# Fitting a nanobody to a YdhG-like domain

The site on this YdhG-like domain-containing protein from Actinomycetes poses a mixed chemical problem. Aromatic and basic side chains lie together on its strands, beside a glycine-containing loop with exposed backbone, so a binder must cover nonpolar surface while satisfying charges and hydrogen-bonding groups. Every structure and binding effect described here is computed rather than measured.

Target sequence: MGDVDKILEKGGALTRQVHELLLELFPDAVLTADDENIGYGTTTGYKGLKFTVAPFSGYVRLGIAGGAALDDPANLMQGTGKVHRHLKVRSAGQLADPALRDLLAAALE

Starting nanobody (VHH): EVKLVESGGGLVQPGGSLRLSCAASGFTSPIDLMGWYRQTPGKQRDLVADIDSDGNADYGDSVKGRFTISRDNTKNTVYLQMNSLKPEDTAVYYCAATSDGFFATFYWGQGTQVTVSS

The two are predicted to dock like this:
Amino acid sequence: MGDVDKILEKGGALTRQVHELLLELFPDAVLTADDENIGYGTTTGYKGLKFTVAPFSGYVRLGIAGGAALDDPANLMQGTGKVHRHLKVRSAGQLADPALRDLLAAALE
Amino acid sequence: EVKLVESGGGLVQPGGSLRLSCAASGFTSPIDLMGWYRQTPGKQRDLVADIDSDGNADYGDSVKGRFTISRDNTKNTVYLQMNSLKPEDTAVYYCAATSDGFFATFYWGQGTQVTVSS
């Protein structure tokens, strides 16, 4: 299992900003990591996960557990699986968008 | 064993066109996302385009309007039509795919060289 701090260092400022937003919305998150992903969940197990964060060149990939069942009026999410969705965060300006915050808050309900 | 096989790279003059293909095999679950990244020496792989199984595509800013991604779900094959090519498009193009819409667990091809020069 990888280290959360290593992923944050690899991802730089944007990844830290996404991380901080998720902890604001989900302050009791239990953090886990593999080589590429930070997990944010109610437990250390897979079934408790709510979000994942993975840095890429030019964006942060944010995975959303159960995203397929969420209303997405701003069309922020991508993916076609039966349960989960993801989105790409390309800039700090996107984190200020109320539509993103509303979506993430809904994923926690 | 998961395999991604790219084809269609080559040498082309500025303003020209190429079509890349990538065939995926060995996935035991439906492939959610397929796409293309590109890399020049000394730089990280940058997103060119990706597409989900419903056909929803996303593009890097530098290629919007010039490149078109598409896929054939019956063949598990993704295509990249590259028009109006510029010398700045010169790179190794990598196919990428995942069956996981939640974790960033991507499989990668070997890469195909695209060179745009007069």
């Amino acid at each position: 299992m990888g280290d959360v701090d290593k992923i944050l260092e690899k991802g730089g400022a944007l990844t830290r900003q996404v991380h901080e937003l998720l902890l604001e919305l989900f302050p009791d998150a239990v953090l886990t990591a593999d080589d590429e992903n930070i997990g944010y969940g109610t437990t250390t197990g897979y079934k408790g996960l709510k979000f994942t964060v993975a840095p890429f060149s030019g964006y942060v990939r944010l995975g959303i557990a159960g995203g397929a069942a969420l209303d997405d009026p701003a069309n922020l999410m991508q993916g076609t699986g039966k349960v989960h969705r993801h989105l790409k965060v390309r800039s700090a300006g996107q984190l200020a968008d109320p539509a993103l915050r509303d979506l993430l808050a809904a994923a926690l309900e | 064993e998961v395999k991604l096989v790219e084809s269609g790279g080559g040498l082309v003059q500025p303003g020209g066109s190429l079509r890349l293909s990538c065939a995926a095999s060995g996935f035991t679950s439906p492939i959610d996302l397929m796409g293309w990244y590109r890399q020049t020496p000394g730089k990280q792989r940058d997103l060119v385009a990706d597409i989900d199984s419903d056909g929803n595509a996303d593009y890097g800013d530098s290629v919007k309007g010039r490149f078109t991604i598409s896929r054939d779900n019956t063949k598990n094959t993704v295509y990249l039509q590259m028009n109006s090519l510029k010398p700045e498009d010169t790179a190794v193009y990598y196919c990428a795919a995942t069956s996981d819409g939640f974790f960033a667990t991507f499989y990668w091809g070997q890469g195909t060289q695209v060179t745009v020069s007069s």

Numbering is sequential along each chain and follows no antibody scheme. All substitutions are in the binder, and each candidate is built on and compared with the running best.

## D32L

D32 in CDR1 rests against target G79 and hydrogen-bonds to the backbone and side chain of T80. With leucine here, the modelled interaction gets weaker. No reliable pose emerges, plausibly because leucine cannot make those hydrogen bonds.

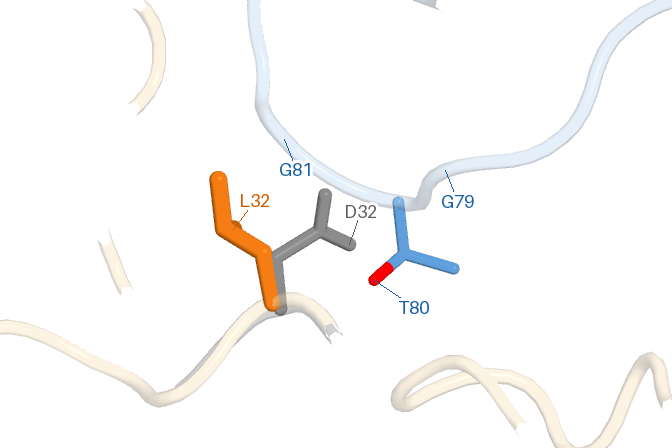
D32L overlaid on the earlier pose near target G79, T80 and G81, with the old side chain gray, the new one orange and target residues blue. Here and below, any dashes link polar atoms that lie close in one sampled model; some don't hold up in repeat predictions, and the text doesn't count them.

## L33V+D100I

L33 in CDR1 contacts target Q78 and H86, while the backbone of D100 in CDR3 bonds to target R61. The pair weakens the modelled interaction. The binder's placement becomes uncertain, and neither substitution can be blamed alone.

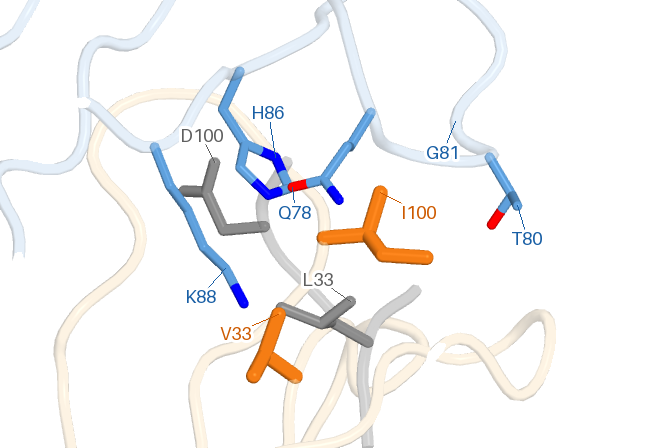
L33V+D100I with target Q78, T80, H86 and K88.

## D50S

D50 in CDR2 hydrogen-bonds to target Q78 and forms a salt bridge with K88. Serine leaves the modelled interaction about the same and is not kept. The pose shifts: S50 bonds to target S57, and binder D32 leaves the loop to pair with target R61 and K88, perhaps compensating for the lost bridge.

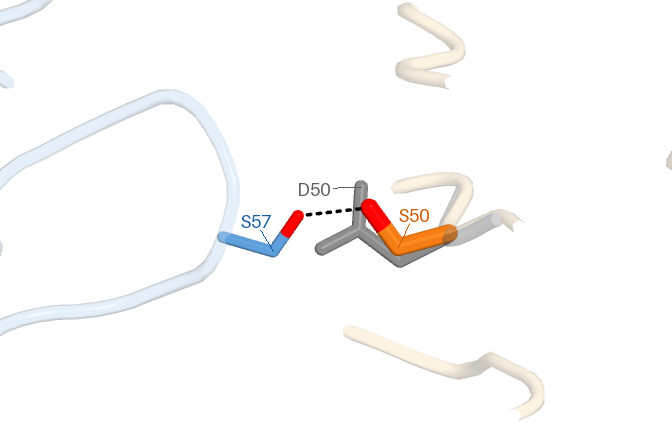
D50S near target S57, with the old binder overlaid on the new pose.

## F103P

F103 in CDR3 lies against target N37, Y46, L49 and T52, its backbone bonded to R61. Proline gives a weaker modelled interaction, without a dependable pose. Losing the aromatic ring and constraining the backbone could both contribute.

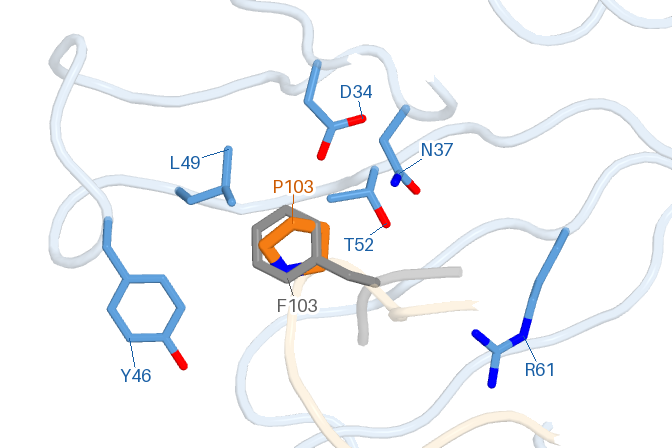
F103P among target N37, Y46, L49, T52 and R61.

## D32H

Histidine replaces the aspartate that bonds to target T80, and the modelled interaction weakens. The pose is unresolved. Together with D32L, this suggests that the loop prefers a compact, charged hydrogen-bond acceptor.

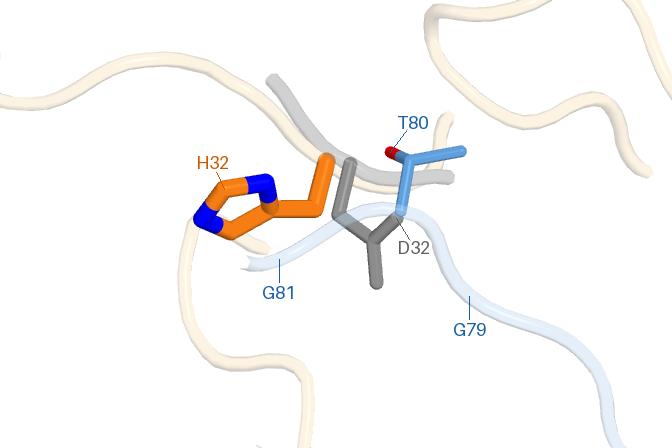
D32H overlaid on the earlier pose beside target G79, T80 and G81.

## F103L+F106L

Two CDR3 rings become leucines: F103, beside target Y46 and L49, and F106, against target F56 and R61. The modelled interaction gets much stronger, and this candidate becomes the running best.

In a shifted pose, L103 bonds through its backbone to target Y46 and contacts Y46, L49, T52, G63, I64, A65 and H84, largely the surface that binder F102 previously covered. L106 keeps its predecessor's partners, and framework R45 gains a backbone bond to target S57. Smaller side chains may let CDR3 settle more closely, although their separate contributions are unknown.

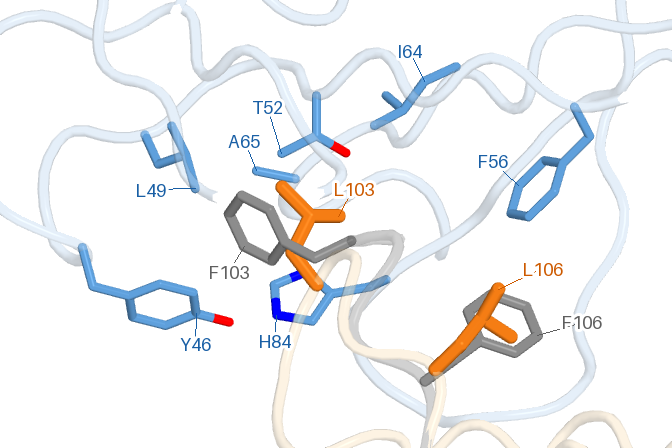
F103L+F106L near target Y46, L49, F56 and H84, with the old binder overlaid on the new pose.

## F102R

F102 in CDR3 now only grazes target Y46 and H84. Arginine strengthens the modelled interaction and is carried forward. R102 merely brushes Y46, while framework W108 gains contact with target E36 and binder D50 loses its bond to target Q78. A charged residue may suit this peripheral position, but its contacts do not explain the gain.

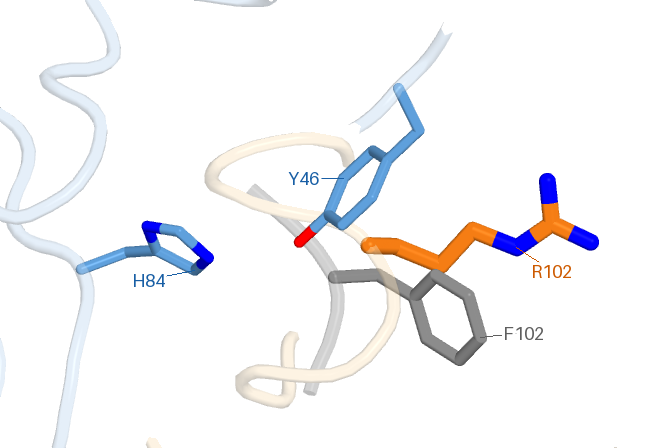
F102R beside target Y46 and H84.

## A57T

A57 in CDR2 has no persistent target contact. The modelled interaction is weaker with threonine, which has none either, so the contacts offer no explanation.

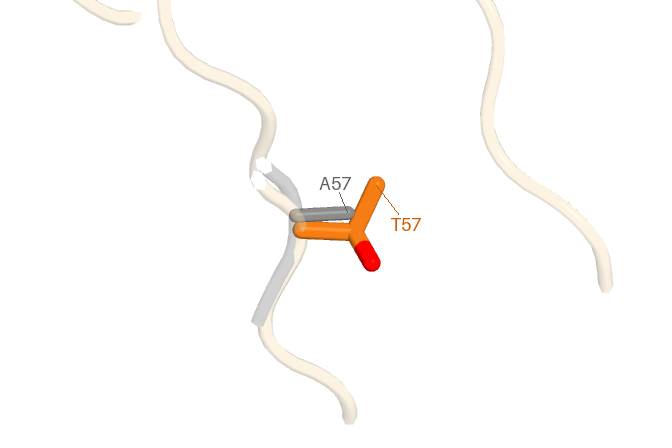
A57T, with no target residue near enough to draw.

## T98S

T98 in CDR3 makes marginal contact with target R61. Serine, one methyl group smaller, yields a stronger modelled interaction and joins the running best. The contact stays marginal, so the benefit may be indirect, perhaps through loop conformation.

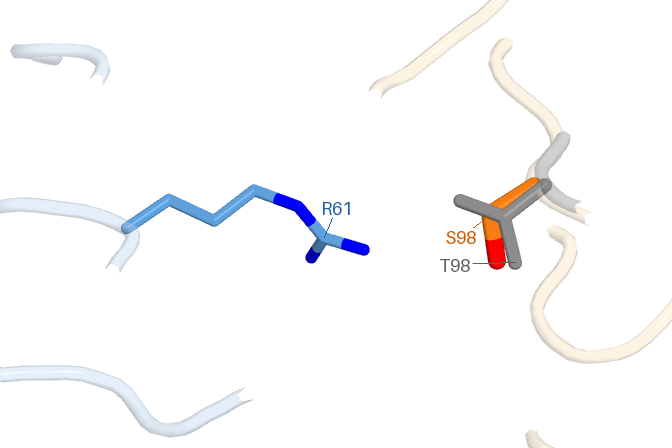
T98S near target R61.

## L33Y+L103Q

Binder L33 touches target H86, and L103 sits among target Y46, L49, G63, A65 and H84. Together these substitutions make the modelled interaction weaker. Y33 still meets H86, but Q103 retains only Y46 and L49, and binder D32 loses its bonds to target T80. A polar amide may fit this nonpolar patch poorly, or tyrosine may displace its neighbour.

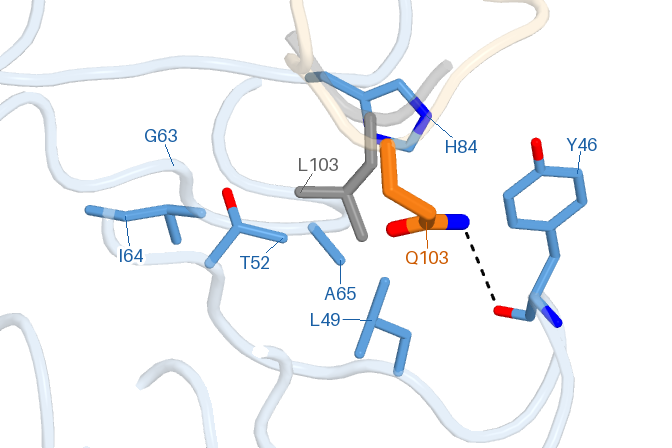
L103Q among target Y46, L49, G63, A65 and H84.

## D50H

Binder D50 still pairs with target K88. With histidine, the modelled interaction becomes much weaker, and no trustworthy pose remains. Since serine was tolerated in the starting design, charge loss alone may not be responsible; histidine's bulk or the newer pose may also matter.

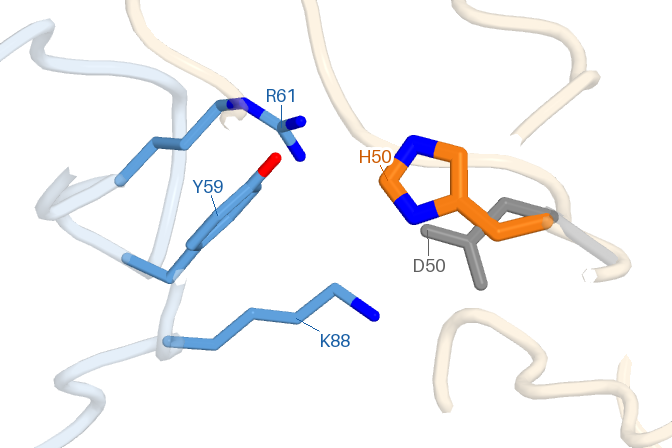
D50H overlaid on the earlier pose near target Y59, R61 and K88.

## S53L+S98G

S53 in CDR2 hydrogen-bonds to target T80, and S98 skims target R61. The modelled interaction weakens sharply. L53 bonds to T80 through its backbone, G98 has no lasting contact, and binder L106 loses target F56. A missing hydroxyl or a more flexible CDR3 could be responsible.

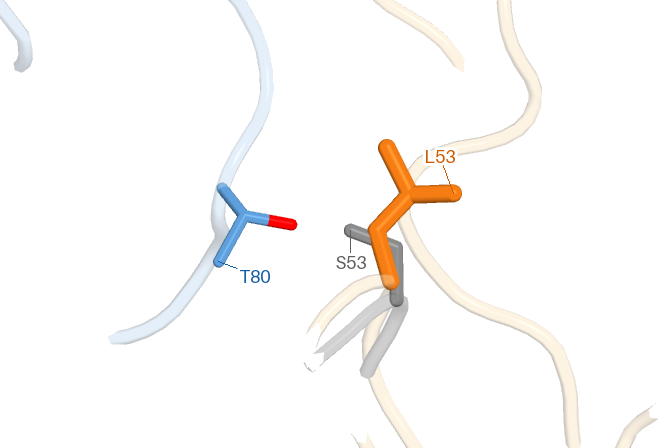
S53L beside target T80.

## L106I

L106, resting on target F56 and R61, is exchanged for its isomer. The result is a much weaker modelled interaction. I106 keeps both partners, but despite some gains elsewhere, binder D32 loses a bond to target G81, and D100 loses its bond to target Y46 and its packing against H84. Branching nearer the backbone may reposition CDR3.

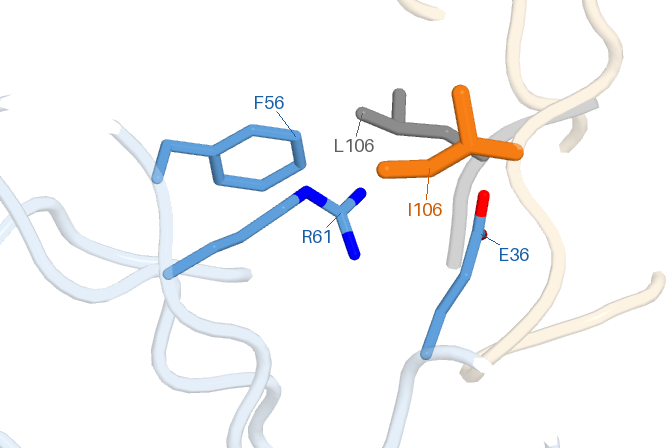
L106I with target E36, F56 and R61.

## T105W

T105 in CDR3 contacts target N37 and T52. Tryptophan greatly weakens the modelled interaction. It additionally reaches target L49 and bonds to D34, but binder D100 loses its backbone bond to target Y46. The large ring may gain surface at the expense of loop geometry.

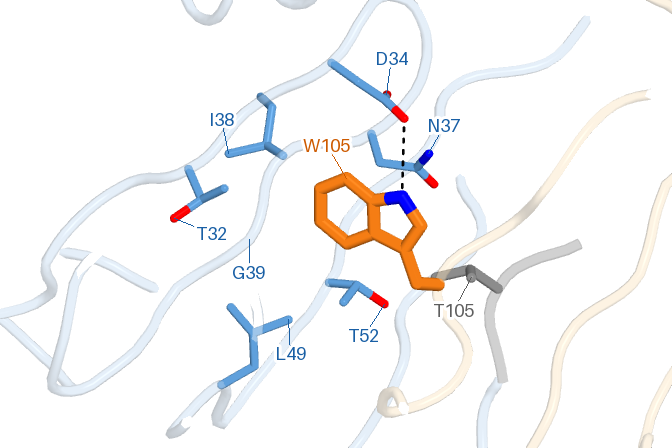
T105W among target D34, N37, L49 and T52.

## D52S+D100E

D52 in CDR2 leans on target T80. Binder D100 now bonds to the backbone of target K82, V83 and H84, and through its own backbone to Y46 and H84. This candidate's modelled interaction is far weaker. S52 scarcely reaches T80, E100 keeps bonds only to the V83 and H84 backbone, and binder L103 loses packing against Y46. Glutamate may be too long for this loop, though D52S could share responsibility.

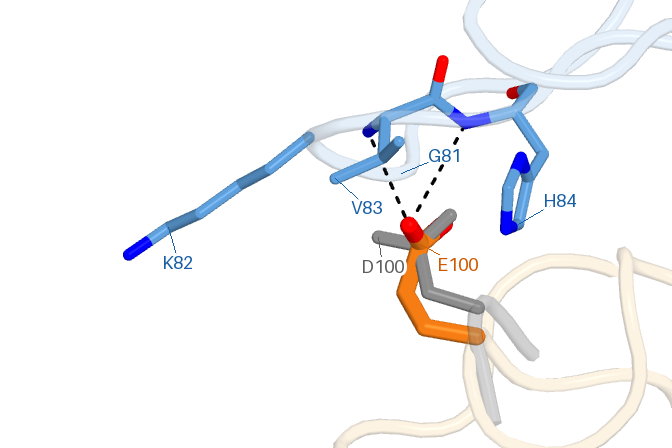
D100E beside target G81, K82, V83 and H84.

## D100F+L106E

Phenylalanine replaces the loop-binding D100, and glutamate replaces L106 beside target F56 and R61. The modelled interaction gets far weaker, and the binder cannot be placed reliably. Either lost hydrogen bonding or a charge against F56 could account for this.

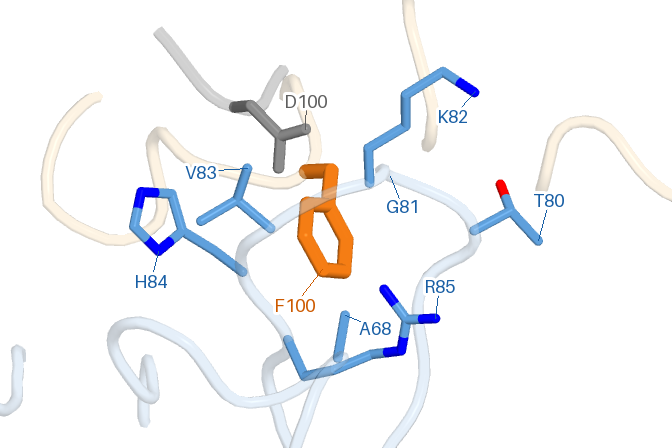
D100F overlaid on the earlier pose near target G81, K82, V83 and H84.

## T98S+F102R+F103L+F106L

The best design overall carries these four CDR3 substitutions. Its modelled interaction is much stronger than the starting nanobody's, and its interface is confidently predicted.

Final sequence: EVKLVESGGGLVQPGGSLRLSCAASGFTSPIDLMGWYRQTPGKQRDLVADIDSDGNADYGDSVKGRFTISRDNTKNTVYLQMNSLKPEDTAVYYCAASSDGRLATLYWGQGTQVTVSS

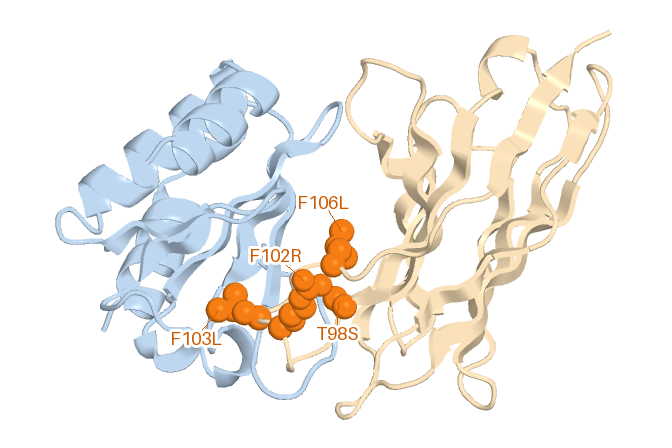
The final complex, with the target pale blue, the binder pale orange and the substituted side chains as orange spheres.

The predictions favor compact polar residues along the target loop from G79 to H84, particularly binder D32 and D100, with D52, S53 and D54 around target T80. Binder D50 and D58 supply negative charge opposite target K88, with D58 also reaching R90, while framework Y37, L47 and W108 cover the surface around target F56 and Y59.

In CDR3, they favor the leucine pair: L103 in the patch around target Y46, L49 and A65, and L106 against target F56 and R61. Serine at 98 and arginine at 102 are preferred despite little direct contact. They disfavor leucine or histidine at 32, histidine at 50, threonine at 57, tryptophan at 105 and isoleucine at 106. Added contact appears to matter less than side chains that fit while preserving the hydrogen bonds to the target loop.